Researcher: The target is a bacterial divergent 4Fe-4S mono-cluster domain-containing protein, possibly just one domain of it: MPTRLQSYEAPGITVTFDPTVCTHSAVCLRGLPAVFDVRRKRWIHAEAASADEVAAQVARCPSGALQVVREPQAD

The starting design is an 81-residue minibinder: SNREDELIRFIRENASERDRRRLEKALANPKYRREFRRFVENNFDEIADHLGPGASLKDIMEPLMSLGLMLLAYIAEKENQ

Computed backbone of the complex, before any changes:
């Protein structure tokens, strides 16, 4: 089954977005505009802030449409 | 543009009353209409490429609408200041 889930990778973190879950609050657009900006191509630039900052902002998503996967990159 | 007009129609047919009102308010403002057009131009091909060849227009419009409604919510909150 093809997935609508969007995936944006950066060193140490991947951000996923499920457009079917989103309630369109725009919390992410206001909270971390360097990372989340729907007016540009590839609207999530997970590399534009630290992994900790990105994860913290994603945790504020009220619907859970944004999620993060933190990957240890040491080995 | 045809892509912008198709998304507007898709939102009018499928979105909530709240989101349809946000759309109409934004389209009435020339600055926000240009932002909405730019959003569509920047994101249509990205979504189509993600879904792959064989994705229908409806398949593209659903995720495109989700991002567009986020833009409209952002605009609506700026207008409520």

How does it sit?

Modeller: All structures and binding outcomes here are computed predictions, not measurements. The binder engages through its third and fourth helices. Helix 3 follows the target's Val38 to Arg42 loop, where binder Glu35 forms a salt bridge with target Arg39, and binder Asn42 and Asn43 hydrogen-bond to the backbone. Helix 4 runs from target Arg4 past Pro19, Phe17, Trp43 and His24 to Leu29 and Arg30.

Researcher: How is Leu51→Ile + Asp59→His + Leu69→Pro predicted to fare against the starting design?

Modeller: Far worse, with no reliable placement on the target. Leu51 in helix 3 only grazed it, while in helix 4 Asp59 paired with target Arg4 and Leu69 rested against target His24. Histidine removes a negative charge and proline tends to break helices, but neither can be singled out.

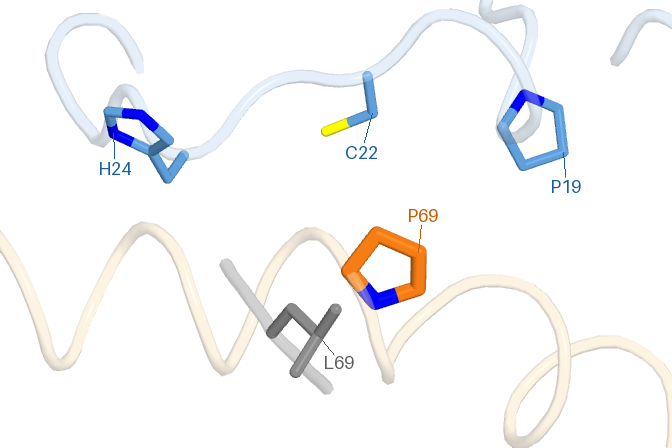
Leu69→Pro beside target Pro19, Cys22 and His24, with the old side chain gray, the new one orange and target residues blue. Only one of the repeated predictions is pictured each time, with dashes for its possible hydrogen bonds; a bond that most other predictions lack is treated as absent in the text.

Researcher: Is Ser66→Thr likely to make the binder stickier?

Modeller: Yes, likely stickier, and this becomes the current lead. In helix 4, threonine keeps serine's packing and backbone hydrogen bond with target Pro19, and its extra methyl may explain new packing against target Cys22. Serine's hydrogen bond to target His24 goes, but binder Asp19 makes one instead.

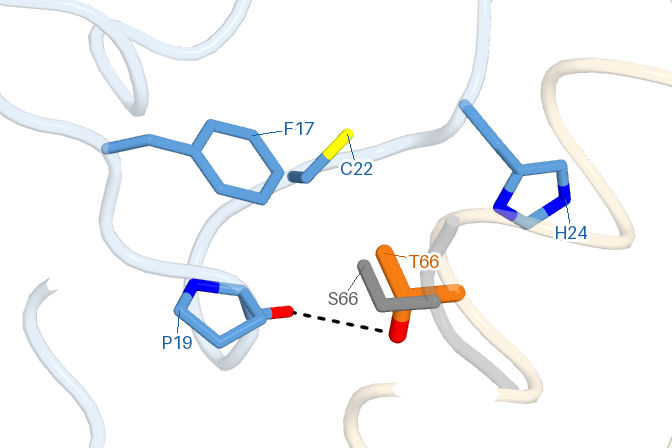
Ser66→Thr with target Phe17, Pro19, Cys22 and His24.

Researcher: What's the predicted binding outcome of Asn42→His?

Modeller: A reduction. Like asparagine, histidine at this helix 3 position hydrogen-bonds to the backbone of target Arg39 and lies against Arg40 and Lys41, so the contacts don't explain the loss.

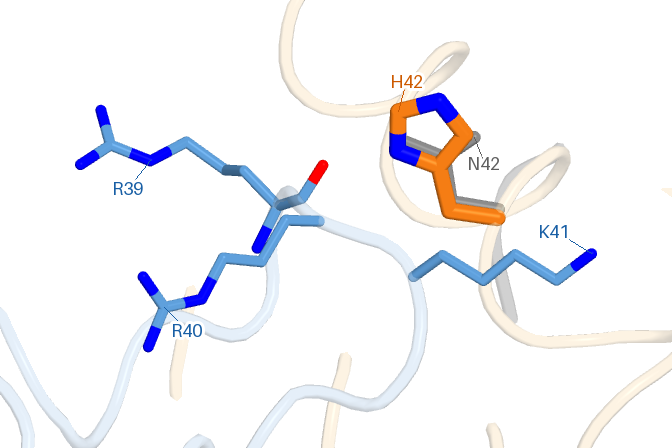
Asn42→His with target Arg39, Arg40 and Lys41.

Researcher: Would Leu71→Ala tighten or loosen the predicted grip?

Modeller: Loosen it greatly. Leucine reaches from helix 4 to target Val38 and Arg39, whereas alanine meets only Val38. Binder Leu67 also loses Val38, and binder Asp19 its hydrogen bond. The short side chain probably leaves a hydrophobic cluster underfilled.

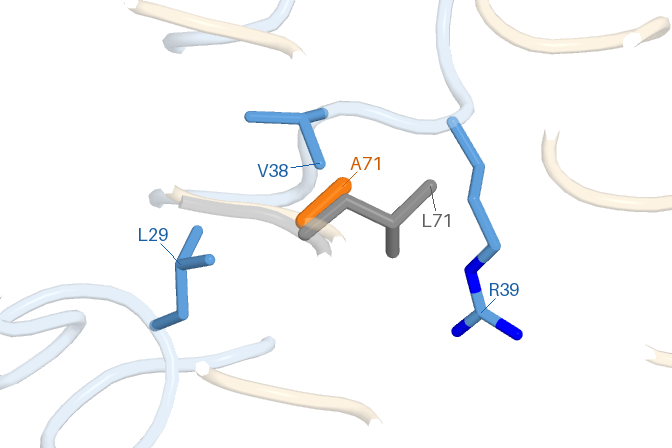
Leu71→Ala with target Leu29, Val38 and Arg39.

Researcher: Would you expect Glu35→Asp + Leu69→Trp + Leu71→Phe to destabilise the complex?

Modeller: Yes, likely severely, and no dependable binding arrangement emerges. Glu35 paired with target Arg39, Leu69 touched target His24, and Leu71 met target Val38 and Arg39. A shorter acid may not reach, and larger rings may crowd the interface, but their effects can't be separated.

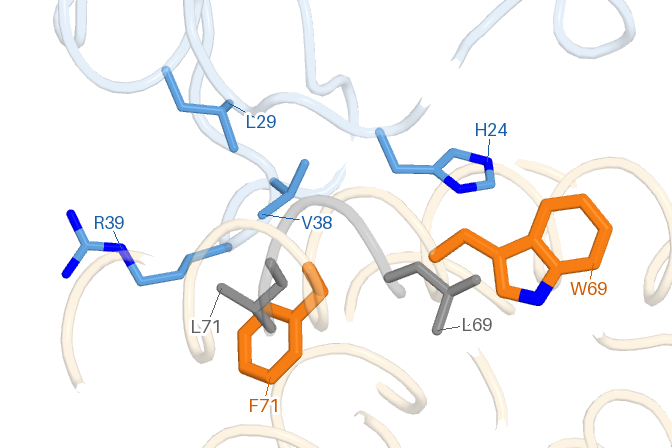
Leu71→Phe and Leu69→Trp with target His24, Leu29, Val38 and Arg39.

Researcher: How does Phe39→Val + Asn42→Arg + Leu67→Phe compare with the current lead?

Modeller: It is predicted to fare far worse. Binder position 39 shifts from target Val38 to Arg39, and position 67 trades target Val38 for Gln6. The new arginine loses asparagine's backbone hydrogen bond and brings positive charge to an already positive loop. Any of these could contribute.

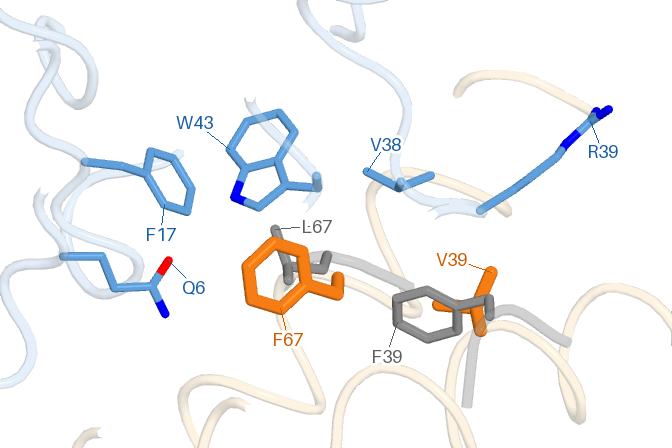
Leu67→Phe and Phe39→Val with target Gln6, Phe17, Val38, Arg39 and Trp43.

Researcher: Is Pro63→Asp likely to make the binder stickier?

Modeller: Yes, likely stickier, so it joins Thr66 in the current lead. Proline in helix 4 touched only target Pro19. Aspartate keeps that contact and adds a salt bridge with target Arg4, a charge pairing that plausibly accounts for the gain.

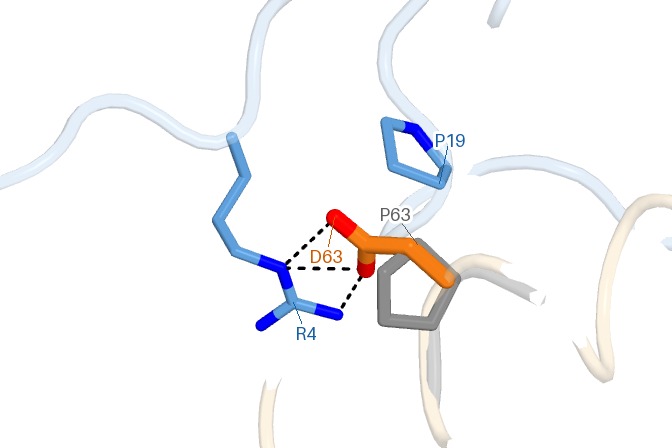
Pro63→Asp with target Arg4 and Pro19.

Researcher: What's the binding outcome of Asp19→Asn + Asn42→Lys + Ala73→Glu?

Modeller: A predicted reduction. Position 19, in helix 2, loses its faint contact with target His24, while Glu73 in helix 4 settles against target Ser25 and Ala26. Lysine stays beside target Arg40 and Lys41 but drops the backbone hydrogen bond. That loss and like-charge repulsion are possible causes, though neither is isolated.

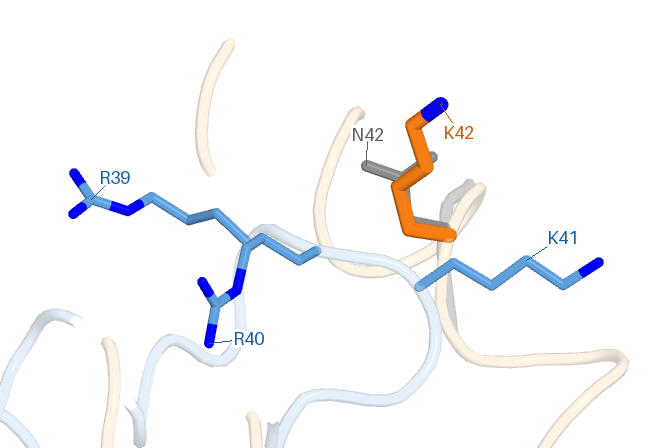
Asn42→Lys with target Arg39, Arg40 and Lys41.

Researcher: Would Phe39→Met tighten or loosen the grip?

Modeller: Neither, likely, so the current lead stands. Both side chains cover target Val38 from helix 3, suggesting a ring is unnecessary. Binder Glu46 gains a backbone hydrogen bond with target Arg42, but binder Arg38 comes close to the like-charged target Arg39.

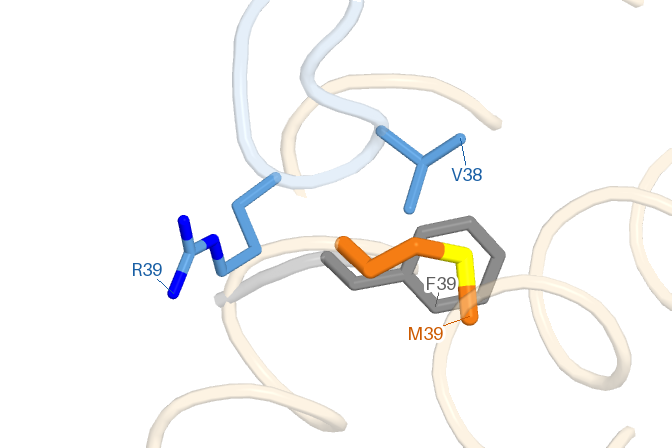
Phe39→Met with target Val38 and Arg39.

Researcher: Would you expect Asn42→Asp + Glu46→Ile + Met70→Ile to destabilise the complex?

Modeller: Yes, likely by a large margin. Binder positions 42 and 46 now touch only target Lys41. Position 70, in helix 4, leaves target Phe17 and Trp43 for Ala26, Leu29 and Val38. The backbone hydrogen bonds from binder positions 42 and 43 vanish, as does Glu35's salt bridge, so the hold on the loop appears broadly disturbed.

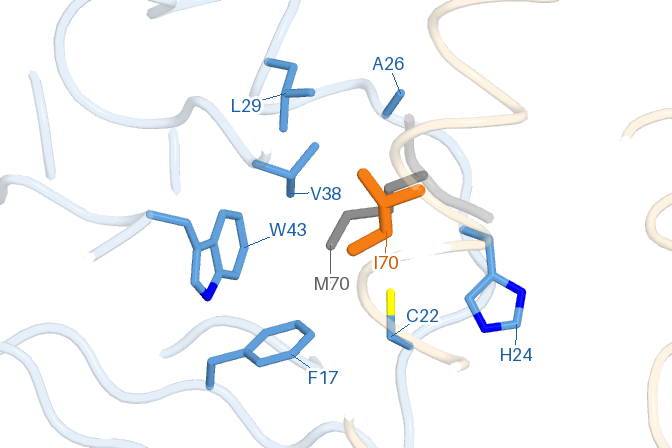
Met70→Ile with target Phe17, Cys22, His24, Ala26, Leu29, Val38 and Trp43.

Researcher: How is Asp19→Ala + Arg38→Leu + Phe39→Met predicted to fare?

Modeller: Better, and all three carry into the current lead. Alanine gives up a marginal contact with target His24, leucine skims target Arg39 as arginine did, and methionine still covers target Val38. Binder Glu46 again bonds to the backbone of target Arg42, and binder Thr66 gains target His24. Methionine alone made little difference, so removing the neighbouring positive charge may help, but Ala19 could also contribute.

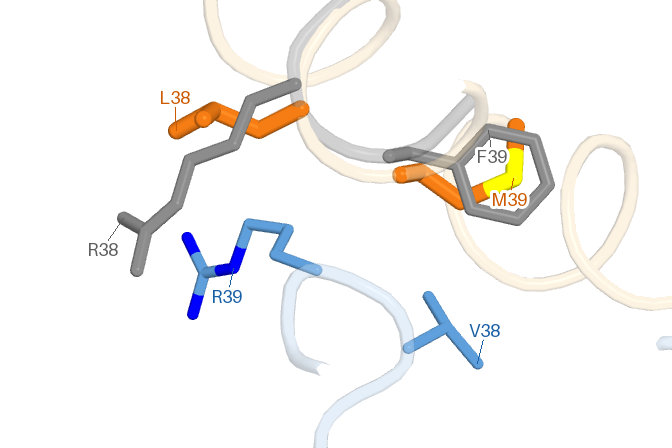
Phe39→Met and Arg38→Leu with target Val38 and Arg39.

Researcher: Is Leu51→Phe likely to make the binder stickier?

Modeller: No, likely less sticky. Both side chains lean on target Arg4 from helix 3, but neighbouring binder His50 loses its contact with target Gln6. The bulkier ring may nudge this stretch out of place.

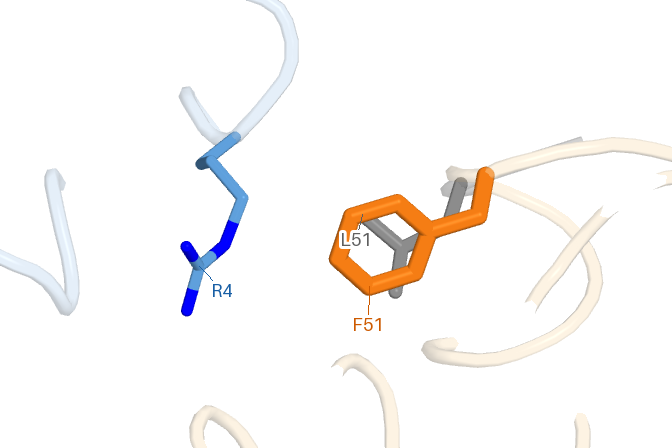
Leu51→Phe with target Arg4.

Researcher: What's the predicted binding outcome of Leu38→Ala?

Modeller: No meaningful shift, and leucine stays. Either residue only brushes target Arg39. This fits the idea that shedding arginine's charge matters more here than adding leucine's bulk.

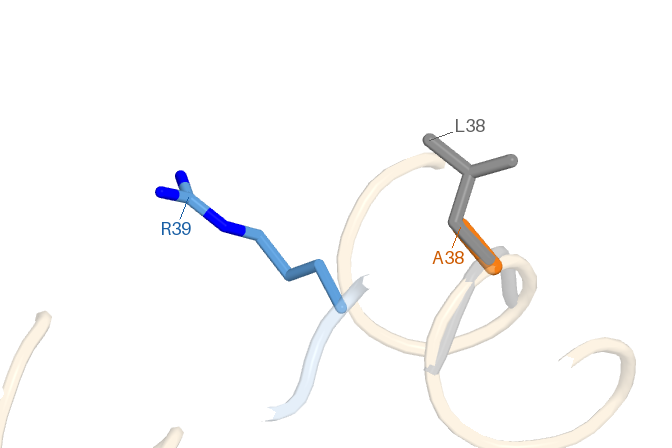
Leu38→Ala with target Arg39.

Researcher: Would Tyr74→Phe tighten or loosen the grip?

Modeller: Neither, likely, and tyrosine is retained. Both rings lie against target Leu29 and Arg30 from helix 4, so the hydroxyl seems dispensable.

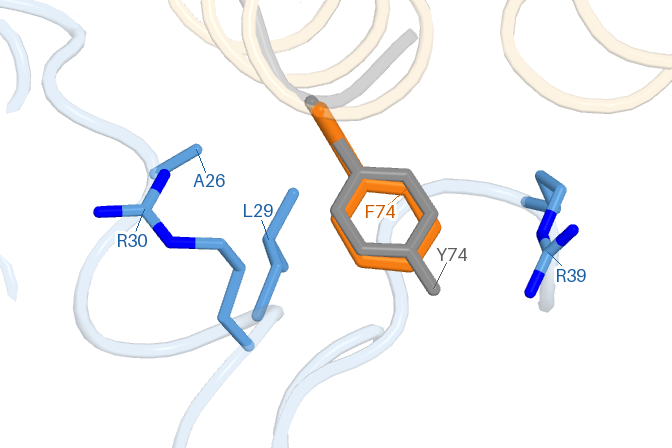
Tyr74→Phe with target Ala26, Leu29, Arg30 and Arg39.

Researcher: Would you expect Glu46→Ile by itself to destabilise the complex?

Modeller: Yes, likely severely. Glutamate in helix 3 lay against target Arg42 and hydrogen-bonded to its backbone, while isoleucine touches only target Lys41. Binder His50 also loses its backbone bond to target Leu5. A nonpolar side chain seems poorly suited to this positive loop, which could also help explain the earlier design containing it.

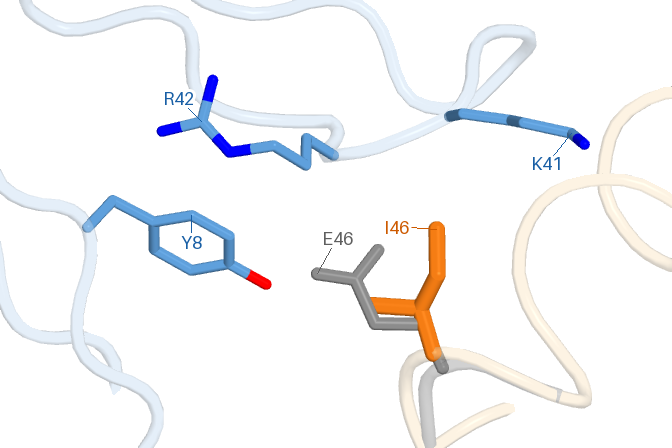
Glu46→Ile with target Tyr8, Lys41 and Arg42.

Researcher: How does Met70→Phe + Leu71→Met + Tyr74→Val compare with the current lead?

Modeller: Far worse, in the prediction. Phe70 keeps methionine's partners and adds target Ser25 and Leu29, and Met71 keeps leucine's. Val74, however, leaves target Leu29 and Arg30 for Ala26, and binder Glu46 loses its backbone bond. No single change can be blamed, but touching more residues evidently doesn't guarantee a better fit.

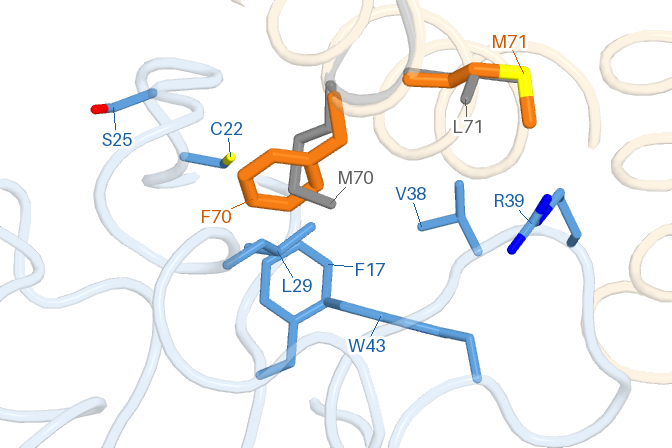
Met70→Phe and Leu71→Met with target Phe17, Cys22, Ser25, Leu29, Val38, Arg39 and Trp43.

Researcher: Is Met39→Leu + Tyr74→Ile + Glu77→Asp likely to make the binder stickier?

Modeller: No, likely less sticky. Leu39 still meets target Val38, and Ile74 adds target Ala26 to tyrosine's partners. Asp77 in helix 4 forms a salt bridge with target Arg30, where glutamate simply packed. These contacts offer no clear reason for the decline.

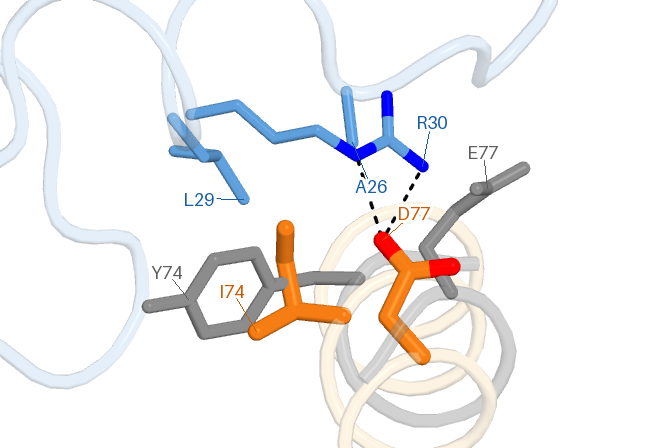
Tyr74→Ile and Glu77→Asp with target Ala26, Leu29 and Arg30.

Researcher: What's the binding outcome of Tyr74→Ser?

Modeller: A predicted reduction. Serine loses target Arg30 and hardly reaches Ala26 and Leu29. Since phenylalanine was tolerated, the ring's broad surface is probably what counts.

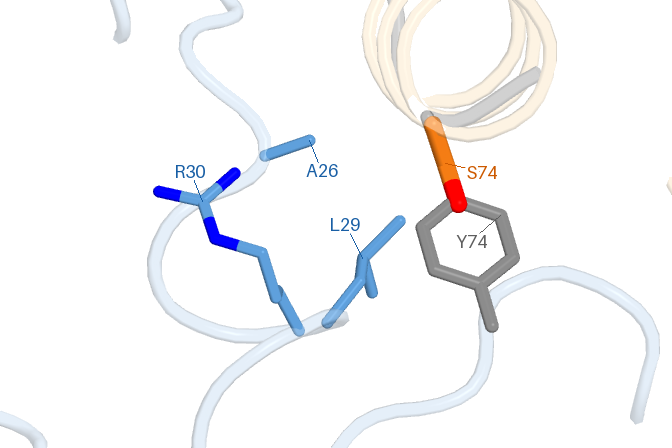
Tyr74→Ser with target Ala26, Leu29 and Arg30.

Researcher: Which design is best overall?

Modeller: The one carrying Asp19→Ala + Arg38→Leu + Phe39→Met + Pro63→Asp + Ser66→Thr. It is predicted to bind far better than the start, with a confidently modelled interface.

Its sequence is: SNREDELIRFIRENASERARRRLEKALANPKYRREFRLMVENNFDEIADHLGPGASLKDIMEDLMTLGLMLLAYIAEKENQ

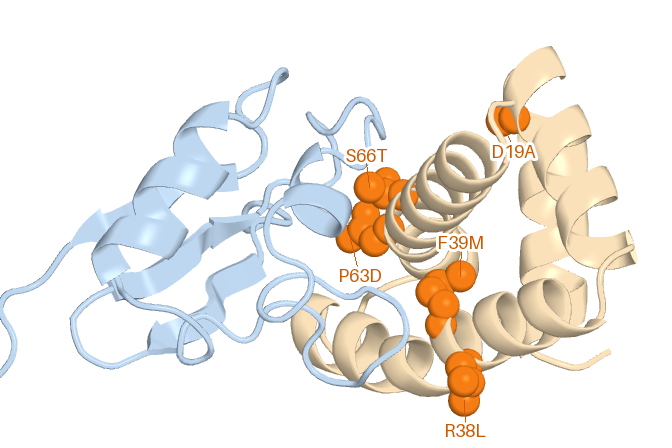
The whole final complex, with the target pale blue, the binder pale orange and side chains that differ from the start as orange spheres.

Researcher: So what does this target want from a binder?

Modeller: The predictions favor a hydrophobic centre bordered by acidic and polar residues. On binder helix 4, Leu67, Met70 and Leu71 cover target Phe17, Val38 and Trp43, with direct evidence for leucine over alanine at 71. Threonine suits position 66 beside target Pro19 and Cys22, and an aromatic ring suits 74 against target Leu29 and Arg30. Aspartate at 63 pairs with target Arg4, as does binder Glu62.

On helix 3, they favor Asn42 and Glu46 hydrogen-bonding to the backbone of the target's positive loop, supported by Asn43 and by Glu35's salt bridge. Position 39 accepts methionine or phenylalanine, and 38 appears to prefer an uncharged residue.

The predictions argue against small side chains at 71 or 74, isoleucine at 46, histidine at 42 and phenylalanine at 51. Positive charge facing the loop and proline within helix 4 also look unfavorable, though that evidence comes only from combined changes.